Student: How does a binder grip a helical surface that mixes greasy side chains with charged and polar ones? That is the problem posed by this HPt domain-containing protein from Kordiimonas sediminis.

The target is: MLDLRQSATVQQLISDVGEDAFLMLSEALIAEIQNAQQSLPRYLADKDWHMLEVDAHAMKSAARSFGAEALADACLDLEKYGQSSGTDGDAKAILNTFDTAAVETLNAIKKL

The starting nanobody is: EVQLVESGGGLVQAGGFLRLSCELRGSISSRGGAAWFRQAPGKEREFVAGMNYITQYAEFVKGRFTISRDNAKSTVYLQMSSLKPEDTAIYFCARGIGFVVRFSEGELDYWGRGTQVTVSS

The two are predicted to dock like this:
């Protein structure tokens, strides 16, 4: 089970910005994940490799900042897939891993 | 191509104020985080202020600086007041491509050339 409050990254973030701001940022992260769940499959299906790379990179960075490493790793794979113009990896497997990690991360944020 | 162009630096007496501007030229996501860093001679570059969904400030700012943005002008500002000689540095604007929660140099993808701020007594 992913527990974000156990992450050294999250503990440092709370120390830096305070509990109230941290919770506001976690709500923003929910919105960003939900947007990525719609946009990344669409870019992949449309073979929009540039936007796939750009949005996957952005989601990776946000996930990493919250210690959501499985989601960040899945986004890195999507980013690389876009960088290769759809030749580096198995698109369906990469997207399934992203979906799984996104749901796991969303559930973890809801338990905050 | 993405370029960040800082302006508004200069020489000012202690206790004075300046407004730095950072214009984005090119196309990147409007959701991207924006930040100001500074580097004094002989020192490492350090975080000053950043904004995304919230604003964050380095401890040394102590309420003297305010970061803001005008998305219609693709510009980020740093309003500096109660300036001290130790604020003397080159100030750099930086932007991330997307959502940035923590403002570290590794999470910011684009950097400007900097604008000099000199505070004298």
């Amino acid at each position: 089970m992913l527990d974000l409050r156990q992450s050294a990254t999250v503990q440092q973030l709370i120390s830096d910005v305070g509990e109230d701001a941290f919770l506001m940022l976690s709500e923003a992260l929910i919105a960003e994940i939900q947007n990525a769940q719609q946009s990344l499959p669409r870019y992949l299906a449309d073979k929009d490799w540039h936007m796939l790379e750009v949005d996957a990179h952005a989601m990776k960075s946000a996930a990493r900042s919250f210690g959501a490493e499985a989601l960040a790793d899945a986004c890195l794979d999507l980013e690389k897939y876009g960088q290769s113009s759809g030749t580096d990896g198995d698109a369906k497997a990469i997207l399934n891993t992203f979906d799984t990690a996104a749901v796991e991360t969303l559930n973890a944020i809801k338990k905050l | 191509e993405v370029q960040l162009v800082e302006s508004g630096g200069g020489l000012v007496q202690a206790g004075g104020f300046l407004r730095l501007s950072c214009e984005l030229r090119g196309s990147i996501s409007s959701r991207g985080g924006a930040a100001w860093f500074r580097q004094a001679p002989g020192k490492e570059r350090e975080f000053v202020a950043g904004m995304n969904y919230i604003t964050q400030y380095a401890e040394f700012v102590k309420g003297r600086f305010t970061i803001s943005r005008d998305n219609a002008k693709s510009t980020v500002y740093l309003q500096m007041s109660s300036l001290k000689p130790e604020d003397t540095a080159i100030y750099f604007c930086a932007r991330g491509i997307g959502f940035v929660v923590r403002f570290s140099e590794g999470e910011l993808d684009y950097w400007g050339r900097g604008t000099q701020v000199t505070v004298s007594s």

Tutor: It must cover the greasy parts without stranding polar groups away from water. The structures and binding effects we discuss are computational predictions, not measurements. Numbering is sequential along each chain, with no antibody scheme. Changed residues are always the binder's, and their contacts are the target's.

Student: The binder's Arg31 in CDR1 forms a salt bridge with the target's Glu32. Tyr53 in CDR2 hydrogen-bonds to Glu32 and rests on Ala28. Is binding worse or better with p.Arg31Pro and p.Tyr53Ile?

Tutor: Neither; it is predicted to be about unchanged. Ile53 keeps Ala28, but both polar links vanish, so they seem dispensable here. The starting nanobody remains the working design.

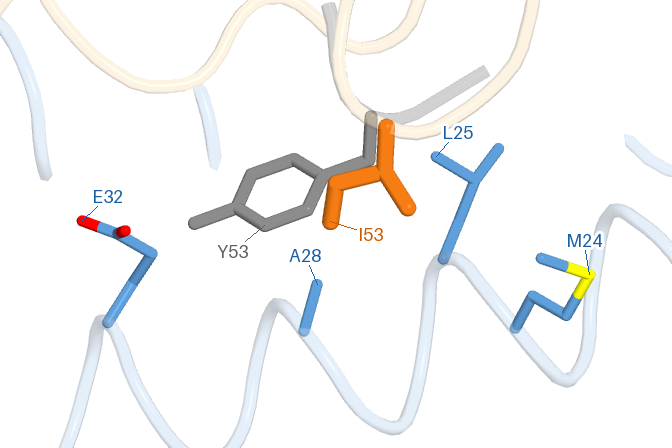
The p.Tyr53Ile change near target Ala28 and Glu32, with the old side chain gray, the new one orange and target residues blue. These views use one predicted model apiece and draw its polar contacts as dashes; the text follows the consensus of the predictions, so the two can differ.

Student: Val101 in CDR3 touches Leu13, Ser65 and Phe66. Will p.Val101Phe, with p.Tyr53Lys at the Ala28 and Glu32 contact, let the binder engage more strongly?

Tutor: Yes, more strongly in the model, and both are kept. Phe101 reaches Leu25, Leu29, Ala62, Ser65 and Phe66, taking over Leu29 and Ala62 from the binder's Phe99. Lys53 lies against Met24 and Ala28. The ring plausibly fills a hydrophobic hollow, though the changes share credit.

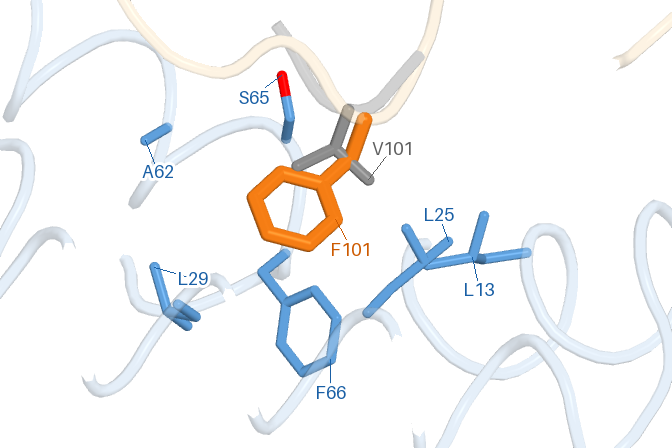
The p.Val101Phe change among target Leu25, Leu29, Ala62 and Phe66.

Student: Gly98 in CDR3 grazes Ala58, and Phe101 occupies that hollow. How do p.Gly98Pro and p.Phe101Leu alter recognition?

Tutor: Predicted recognition worsens sharply, with no reliable binding arrangement. Proline may constrain the loop, or leucine may underfill the hollow.

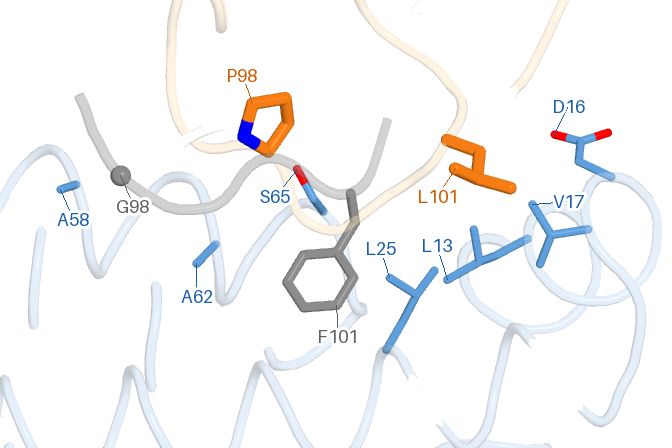
The p.Gly98Pro and p.Phe101Leu changes, overlaid on the earlier pose, near target Leu25, Ala58 and Ala62.

Student: Phe99 contacts Leu25, Ala28 and Glu32, beside Phe101 in the hollow. Should I expect p.Phe99Tyr and p.Phe101Tyr to leave binding intact?

Tutor: Expect a change for the worse, and an uncertain pose. Each ring gains a hydroxyl, which may be costly to bury among nonpolar residues.

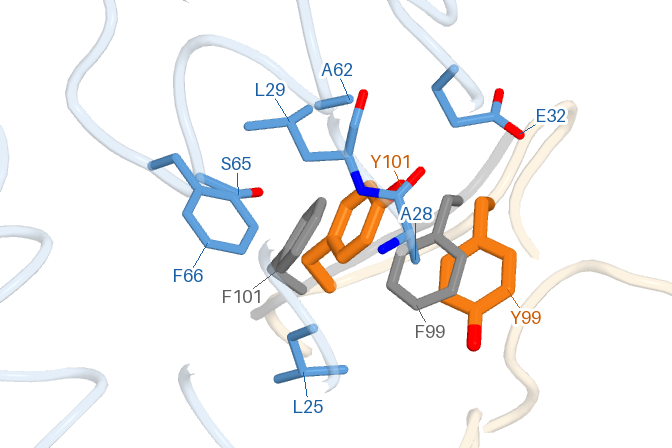
The p.Phe99Tyr and p.Phe101Tyr changes near target Leu25, Leu29 and Glu32.

Student: Glu107 in CDR3 touches Ser61 and hydrogen-bonds to Ser65. What is the expected outcome of p.Glu107Tyr, with p.Phe99Met replacing the ring on Leu25, Ala28 and Glu32?

Tutor: Probably improved binding, so both join the working design. Tyr107 lies against Arg64 and Ser65, Met99 touches only Glu32, and Phe101 loses Ser65. Tyrosine may suit this polar edge by offering a broad face while tolerating water.

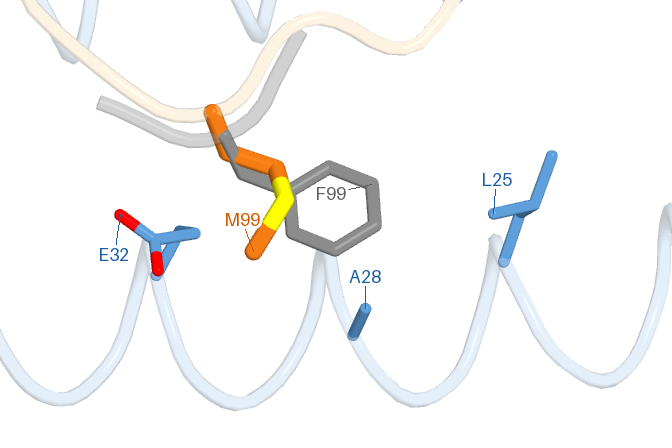
The p.Phe99Met change near target Leu25, Ala28 and Glu32.

Student: Ile54 in CDR2 rests on Val17 and Leu25, while Gly98 skims Ala58. Are p.Ile54Leu and p.Gly98Met a good idea or a bad one?

Tutor: Bad; predicted binding drops steeply and no dependable pose emerges. Leucine branches differently, and methionine may need room that glycine did not.

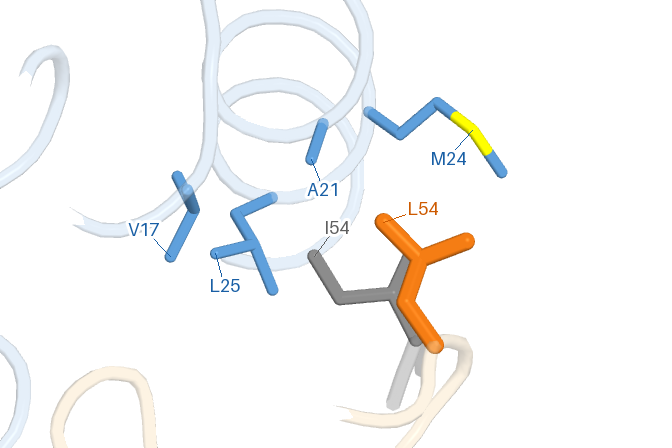
The p.Ile54Leu change near target Val17 and Leu25.

Student: Ile97 in CDR3 leans on His57, and Phe101 now contacts Leu25, Ala28, Leu29, Ala62 and Phe66. Is binding worse or better with p.Ile97Tyr and p.Phe101Ile?

Tutor: Worse, by prediction. Tyr97 only brushes Ala58. Ile101 touches Leu13, Ser65 and Phe66, as valine did, suggesting it cannot reach across the hollow. The binder's Met99 picks up Leu25 and Ala28, apparently without compensating.

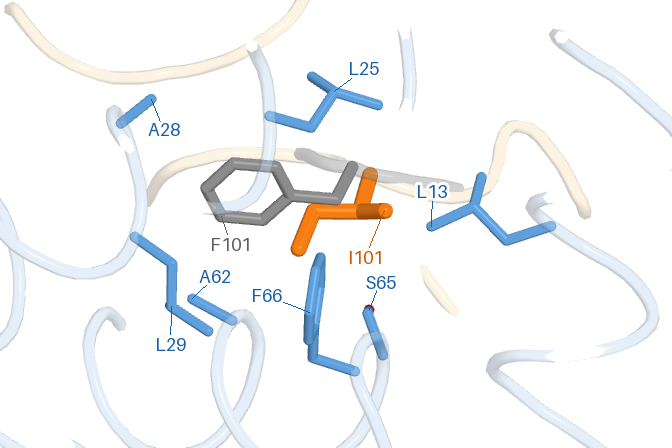
The p.Phe101Ile change near target Leu13, Leu29, Ser65 and Phe66.

Student: With Met99 on Glu32 and Phe101 in the hollow, will p.Met99Val and p.Phe101Gly strengthen engagement?

Tutor: No, the model has it weaker. Val99 touches Ala28 and Glu32, while Gly101 makes just a backbone hydrogen bond to Ser65. The binder's Arg102 gains a salt bridge with Asp16, but contacts with His57 disappear. Polar links seem a poor substitute for the ring.

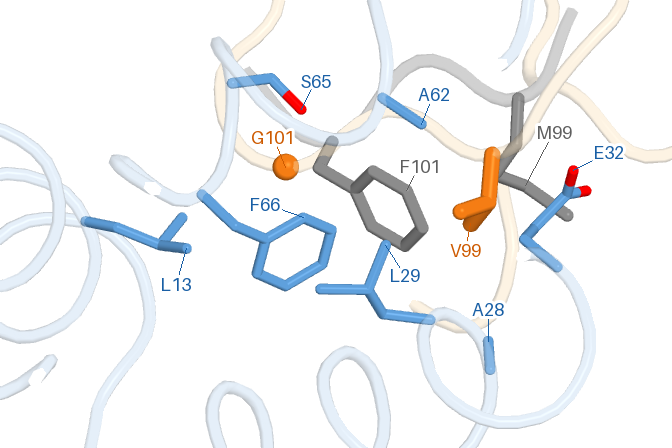
The p.Met99Val and p.Phe101Gly changes near target Ala28, Glu32 and Ser65.

Student: Asn52 in CDR2 scarcely meets Leu25, and Ile97 sits on His57. How do p.Asn52Leu and p.Ile97Pro alter recognition?

Tutor: Modelled recognition becomes much worse, without a trustworthy pose. Proline removes a backbone hydrogen-bond donor and could distort CDR3, though Leu52 may contribute.

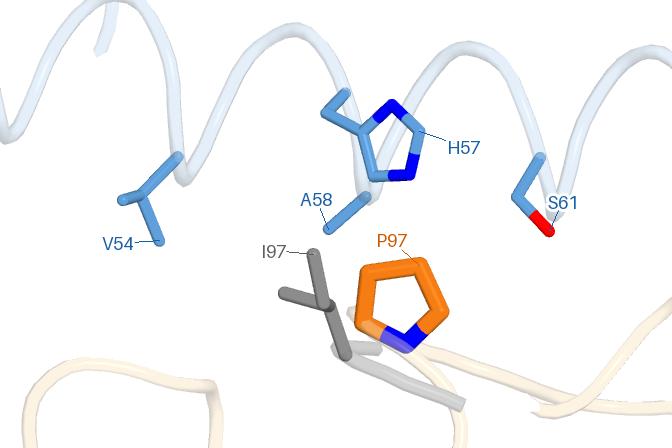
The p.Ile97Pro change near target His57 and Ala58.

Student: Gln56 in CDR2 touches Val17, and Phe101 fills the hollow. Should p.Gln56Phe and p.Phe101Val leave binding intact?

Tutor: Predicted binding falls a long way, and the pose is unresolved. Valine presumably gives up the ring's reach, and Phe56 offers no evident rescue.

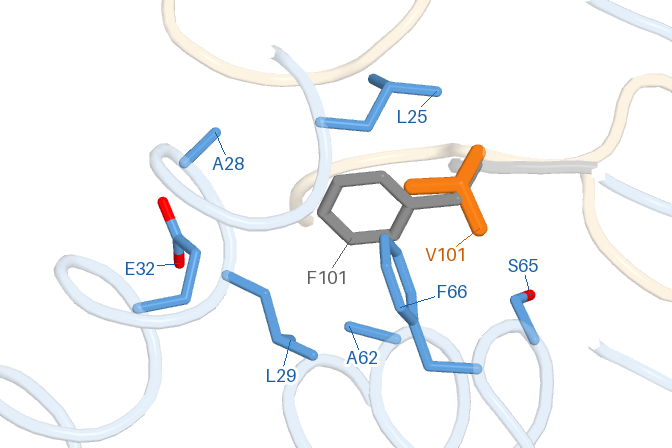
The p.Phe101Val change near target Leu25, Leu29 and Phe66.

Student: Asp109 in CDR3 rests against His57 and hydrogen-bonds to it. What is the expected outcome of p.Asp109Gln, with p.Phe101Ile in the hollow?

Tutor: Probably greatly diminished binding, with no settled pose. The earlier Ile101 variant fared less badly, so losing the short, charged partner for His57 may add to the damage.

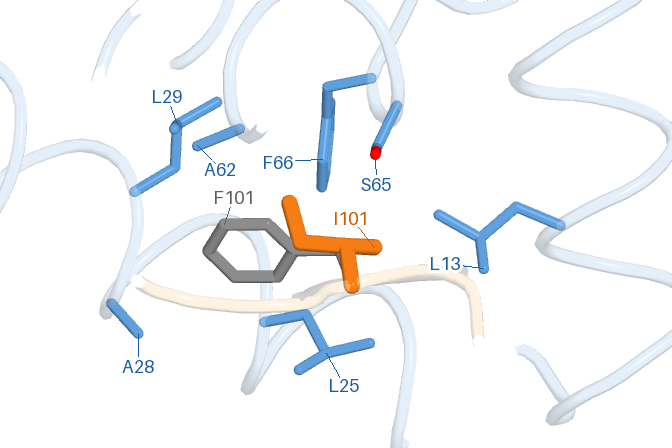
The p.Phe101Ile change near target Leu25, Ala62 and Phe66.

Student: Arg102 in CDR3 touches Ser65, and Tyr107 covers Arg64 and Ser65. Are p.Arg102Tyr and p.Tyr107Gly a good idea?

Tutor: No, computed binding drops heavily. Tyr102 reaches Thr9, Gln12 and Ser65, but Gly107 holds no lasting contact. A ring at 102 apparently cannot replace one at 107.

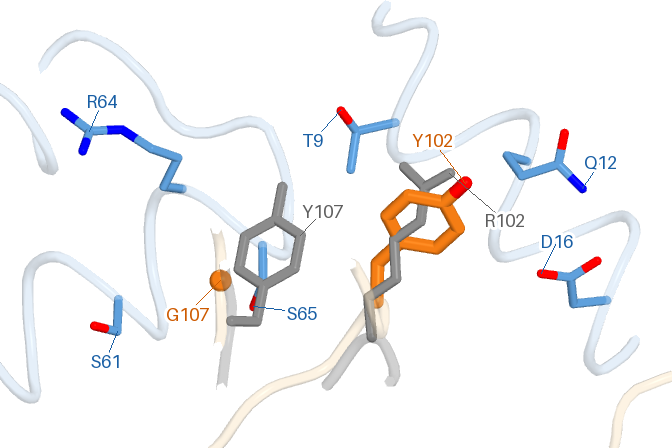
The p.Arg102Tyr and p.Tyr107Gly changes near target Gln12, Arg64 and Ser65.

Student: Arg31 pairs with Glu32, and Ile54 covers Val17 and Leu25. Is binding worse or better with p.Arg31Ile and p.Ile54Asp?

Tutor: Far worse in the prediction, with no convincing pose. Losing Arg31 was tolerated earlier, so I suspect the charge placed against a greasy patch.

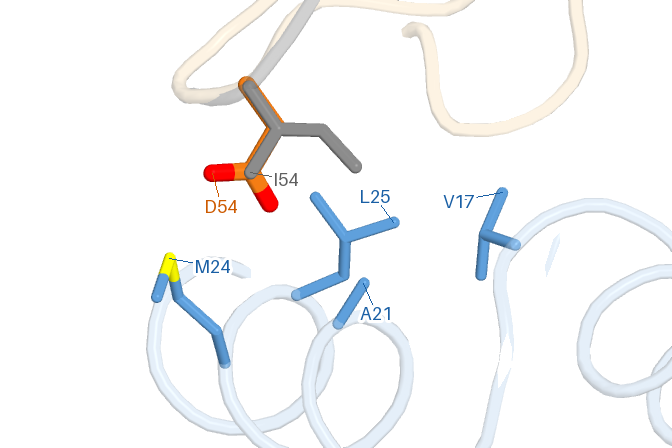
The p.Ile54Asp change, overlaid on the earlier pose, near target Val17 and Leu25.

Student: Asn52 grazes Leu25, which also lines Phe101's hollow. Will p.Asn52Thr and p.Phe101Tyr strengthen engagement?

Tutor: No, it is modelled as much weaker, with the placement unclear. Both Tyr101 variants lose ground, consistent with an unwelcome hydroxyl, but neither isolates it.

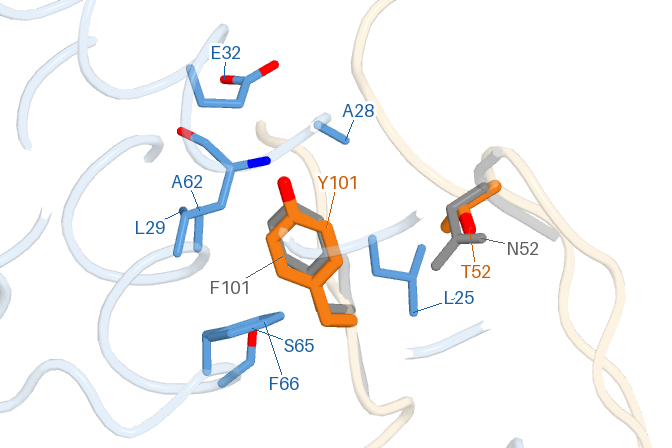
The p.Asn52Thr and p.Phe101Tyr changes near target Leu25, Leu29 and Phe66.

Student: Returning to Ile54 on Val17 and Leu25, and Gly98 beside Ala58, how do p.Ile54Leu and p.Gly98Asn alter recognition?

Tutor: Predicted recognition deteriorates badly, again without a firm pose. Every replacement of Gly98 has fared poorly, suggesting tight space or a special backbone shape, but Leu54 could equally explain this result.

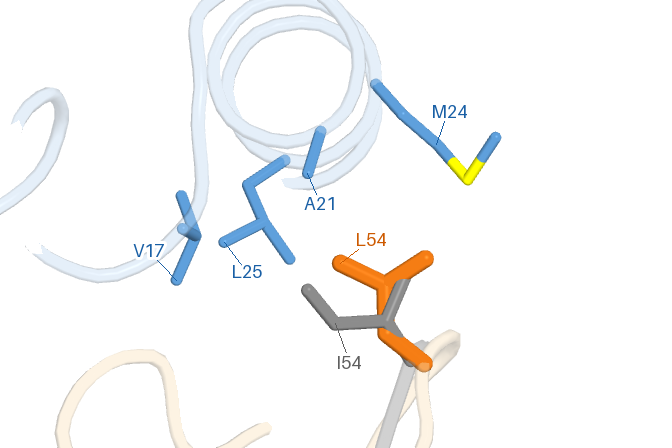
The p.Ile54Leu change near target Val17, Ala21 and Leu25.

Student: Lys53 now lies on Leu25 and Ala28, and Asp109 holds His57. Should p.Lys53Phe and p.Asp109Glu leave binding intact?

Tutor: Expect a large loss and no reliable pose. Glutamate keeps the charge but adds length, perhaps misplacing the hydrogen bond. Phe53 may also be responsible.

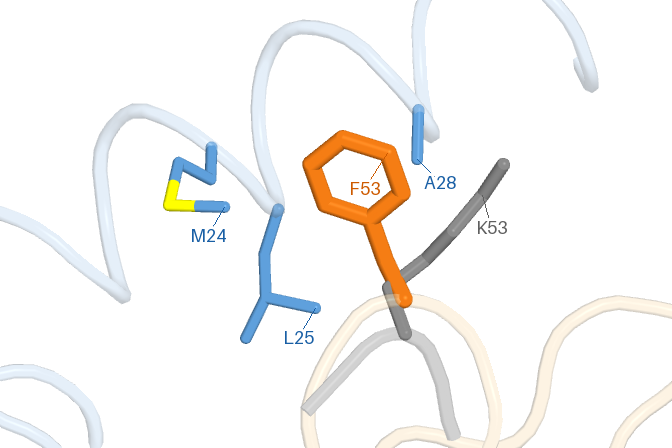
The p.Lys53Phe change near target Met24, Leu25 and Ala28.

Student: Ile97 contacts His57, and Arg102 contacts Ser65. What is the expected outcome of p.Ile97Ala and p.Arg102Ser?

Tutor: Probably improved binding, and both carry forward. Ala97 only brushes His57 and Ala58, and Ser102 skims Ser65, while the binder's Phe101 regains Ser65. Trimming its neighbours may let the ring settle better.

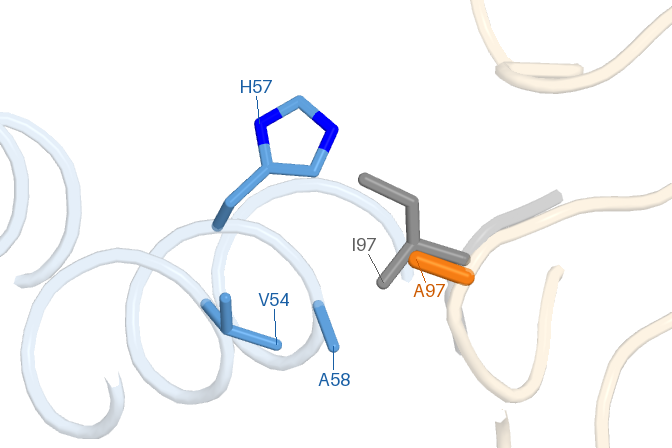
The p.Ile97Ala change near target His57 and Ala58.

Student: With Arg31 bridging to Glu32 and Tyr107 on Arg64 and Ser65, are p.Arg31Tyr and p.Tyr107Phe a good idea?

Tutor: No, predicted binding drops. Phe107 keeps both contacts, whereas Tyr31 makes no persistent one. The salt bridge may matter more now, or the hydroxyl at 107 may help.

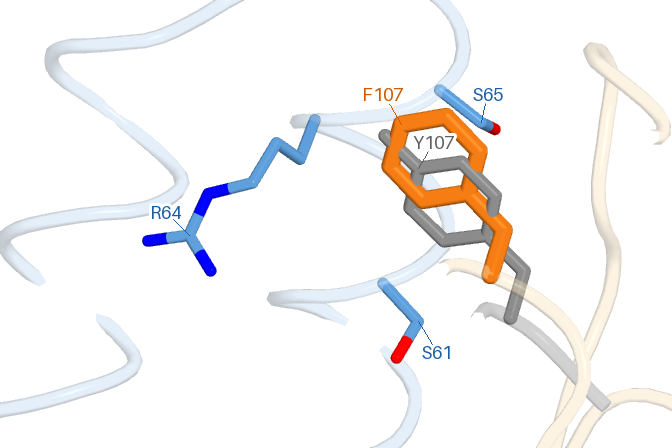
The p.Tyr107Phe change near target Ser61, Arg64 and Ser65.

Student: Gly96 in CDR3 has no stable contact, and Ser102 skims Ser65. Is binding worse or better with p.Gly96Ser and p.Ser102Lys?

Tutor: Better, by prediction, and both stay. Ser96 remains off the target and Lys102 only grazes Ser65, so their contacts do not explain it. Elsewhere, the binder's Val100 gains Ser61, Arg31 presses against Glu32, and Ile54 loses Leu25.

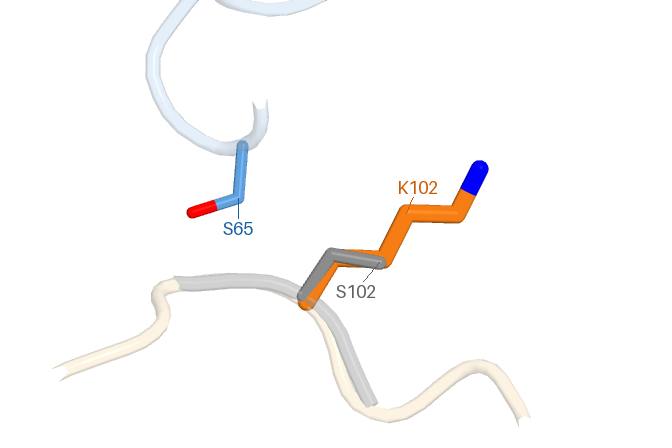
The p.Ser102Lys change near target Ser65.

Student: Which design comes out best overall?

Tutor: The one from that step, predicted to bind far better than the start, with a confidently modelled interface. It carries p.Tyr53Lys, p.Gly96Ser, p.Ile97Ala, p.Phe99Met, p.Val101Phe, p.Arg102Lys and p.Glu107Tyr.

Its sequence is: EVQLVESGGGLVQAGGFLRLSCELRGSISSRGGAAWFRQAPGKEREFVAGMNKITQYAEFVKGRFTISRDNAKSTVYLQMSSLKPEDTAIYFCARSAGMVFKFSEGYLDYWGRGTQVTVSS

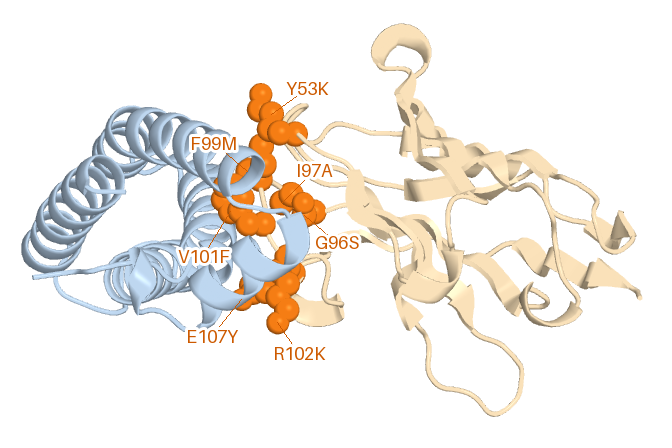
The final complex, with the target pale blue, the binder pale orange and side chains differing from the start as orange spheres.

Student: So what does this target want from a binder?

Tutor: The predictions favor phenylalanine at binder position 101, filling the hollow formed by the target's Leu25, Ala28, Leu29, Ala62 and Phe66. Around it, they favor Tyr107 against Ser61, Arg64 and Ser65, a short acidic Asp109 for His57, and Arg31 and flexible Met99 at Glu32. In CDR2, Lys53 lies along Leu25 and Ala28, while hydrophobic Ile54 joins Gln56 on Val17.

They also favor a small residue at 97 and glycine at 98. They disfavor smaller side chains or tyrosine at 101, a negative charge at 54, lengthening 109 and stripping the ring from 107. Every step paired two changes, so each individual preference remains an inference.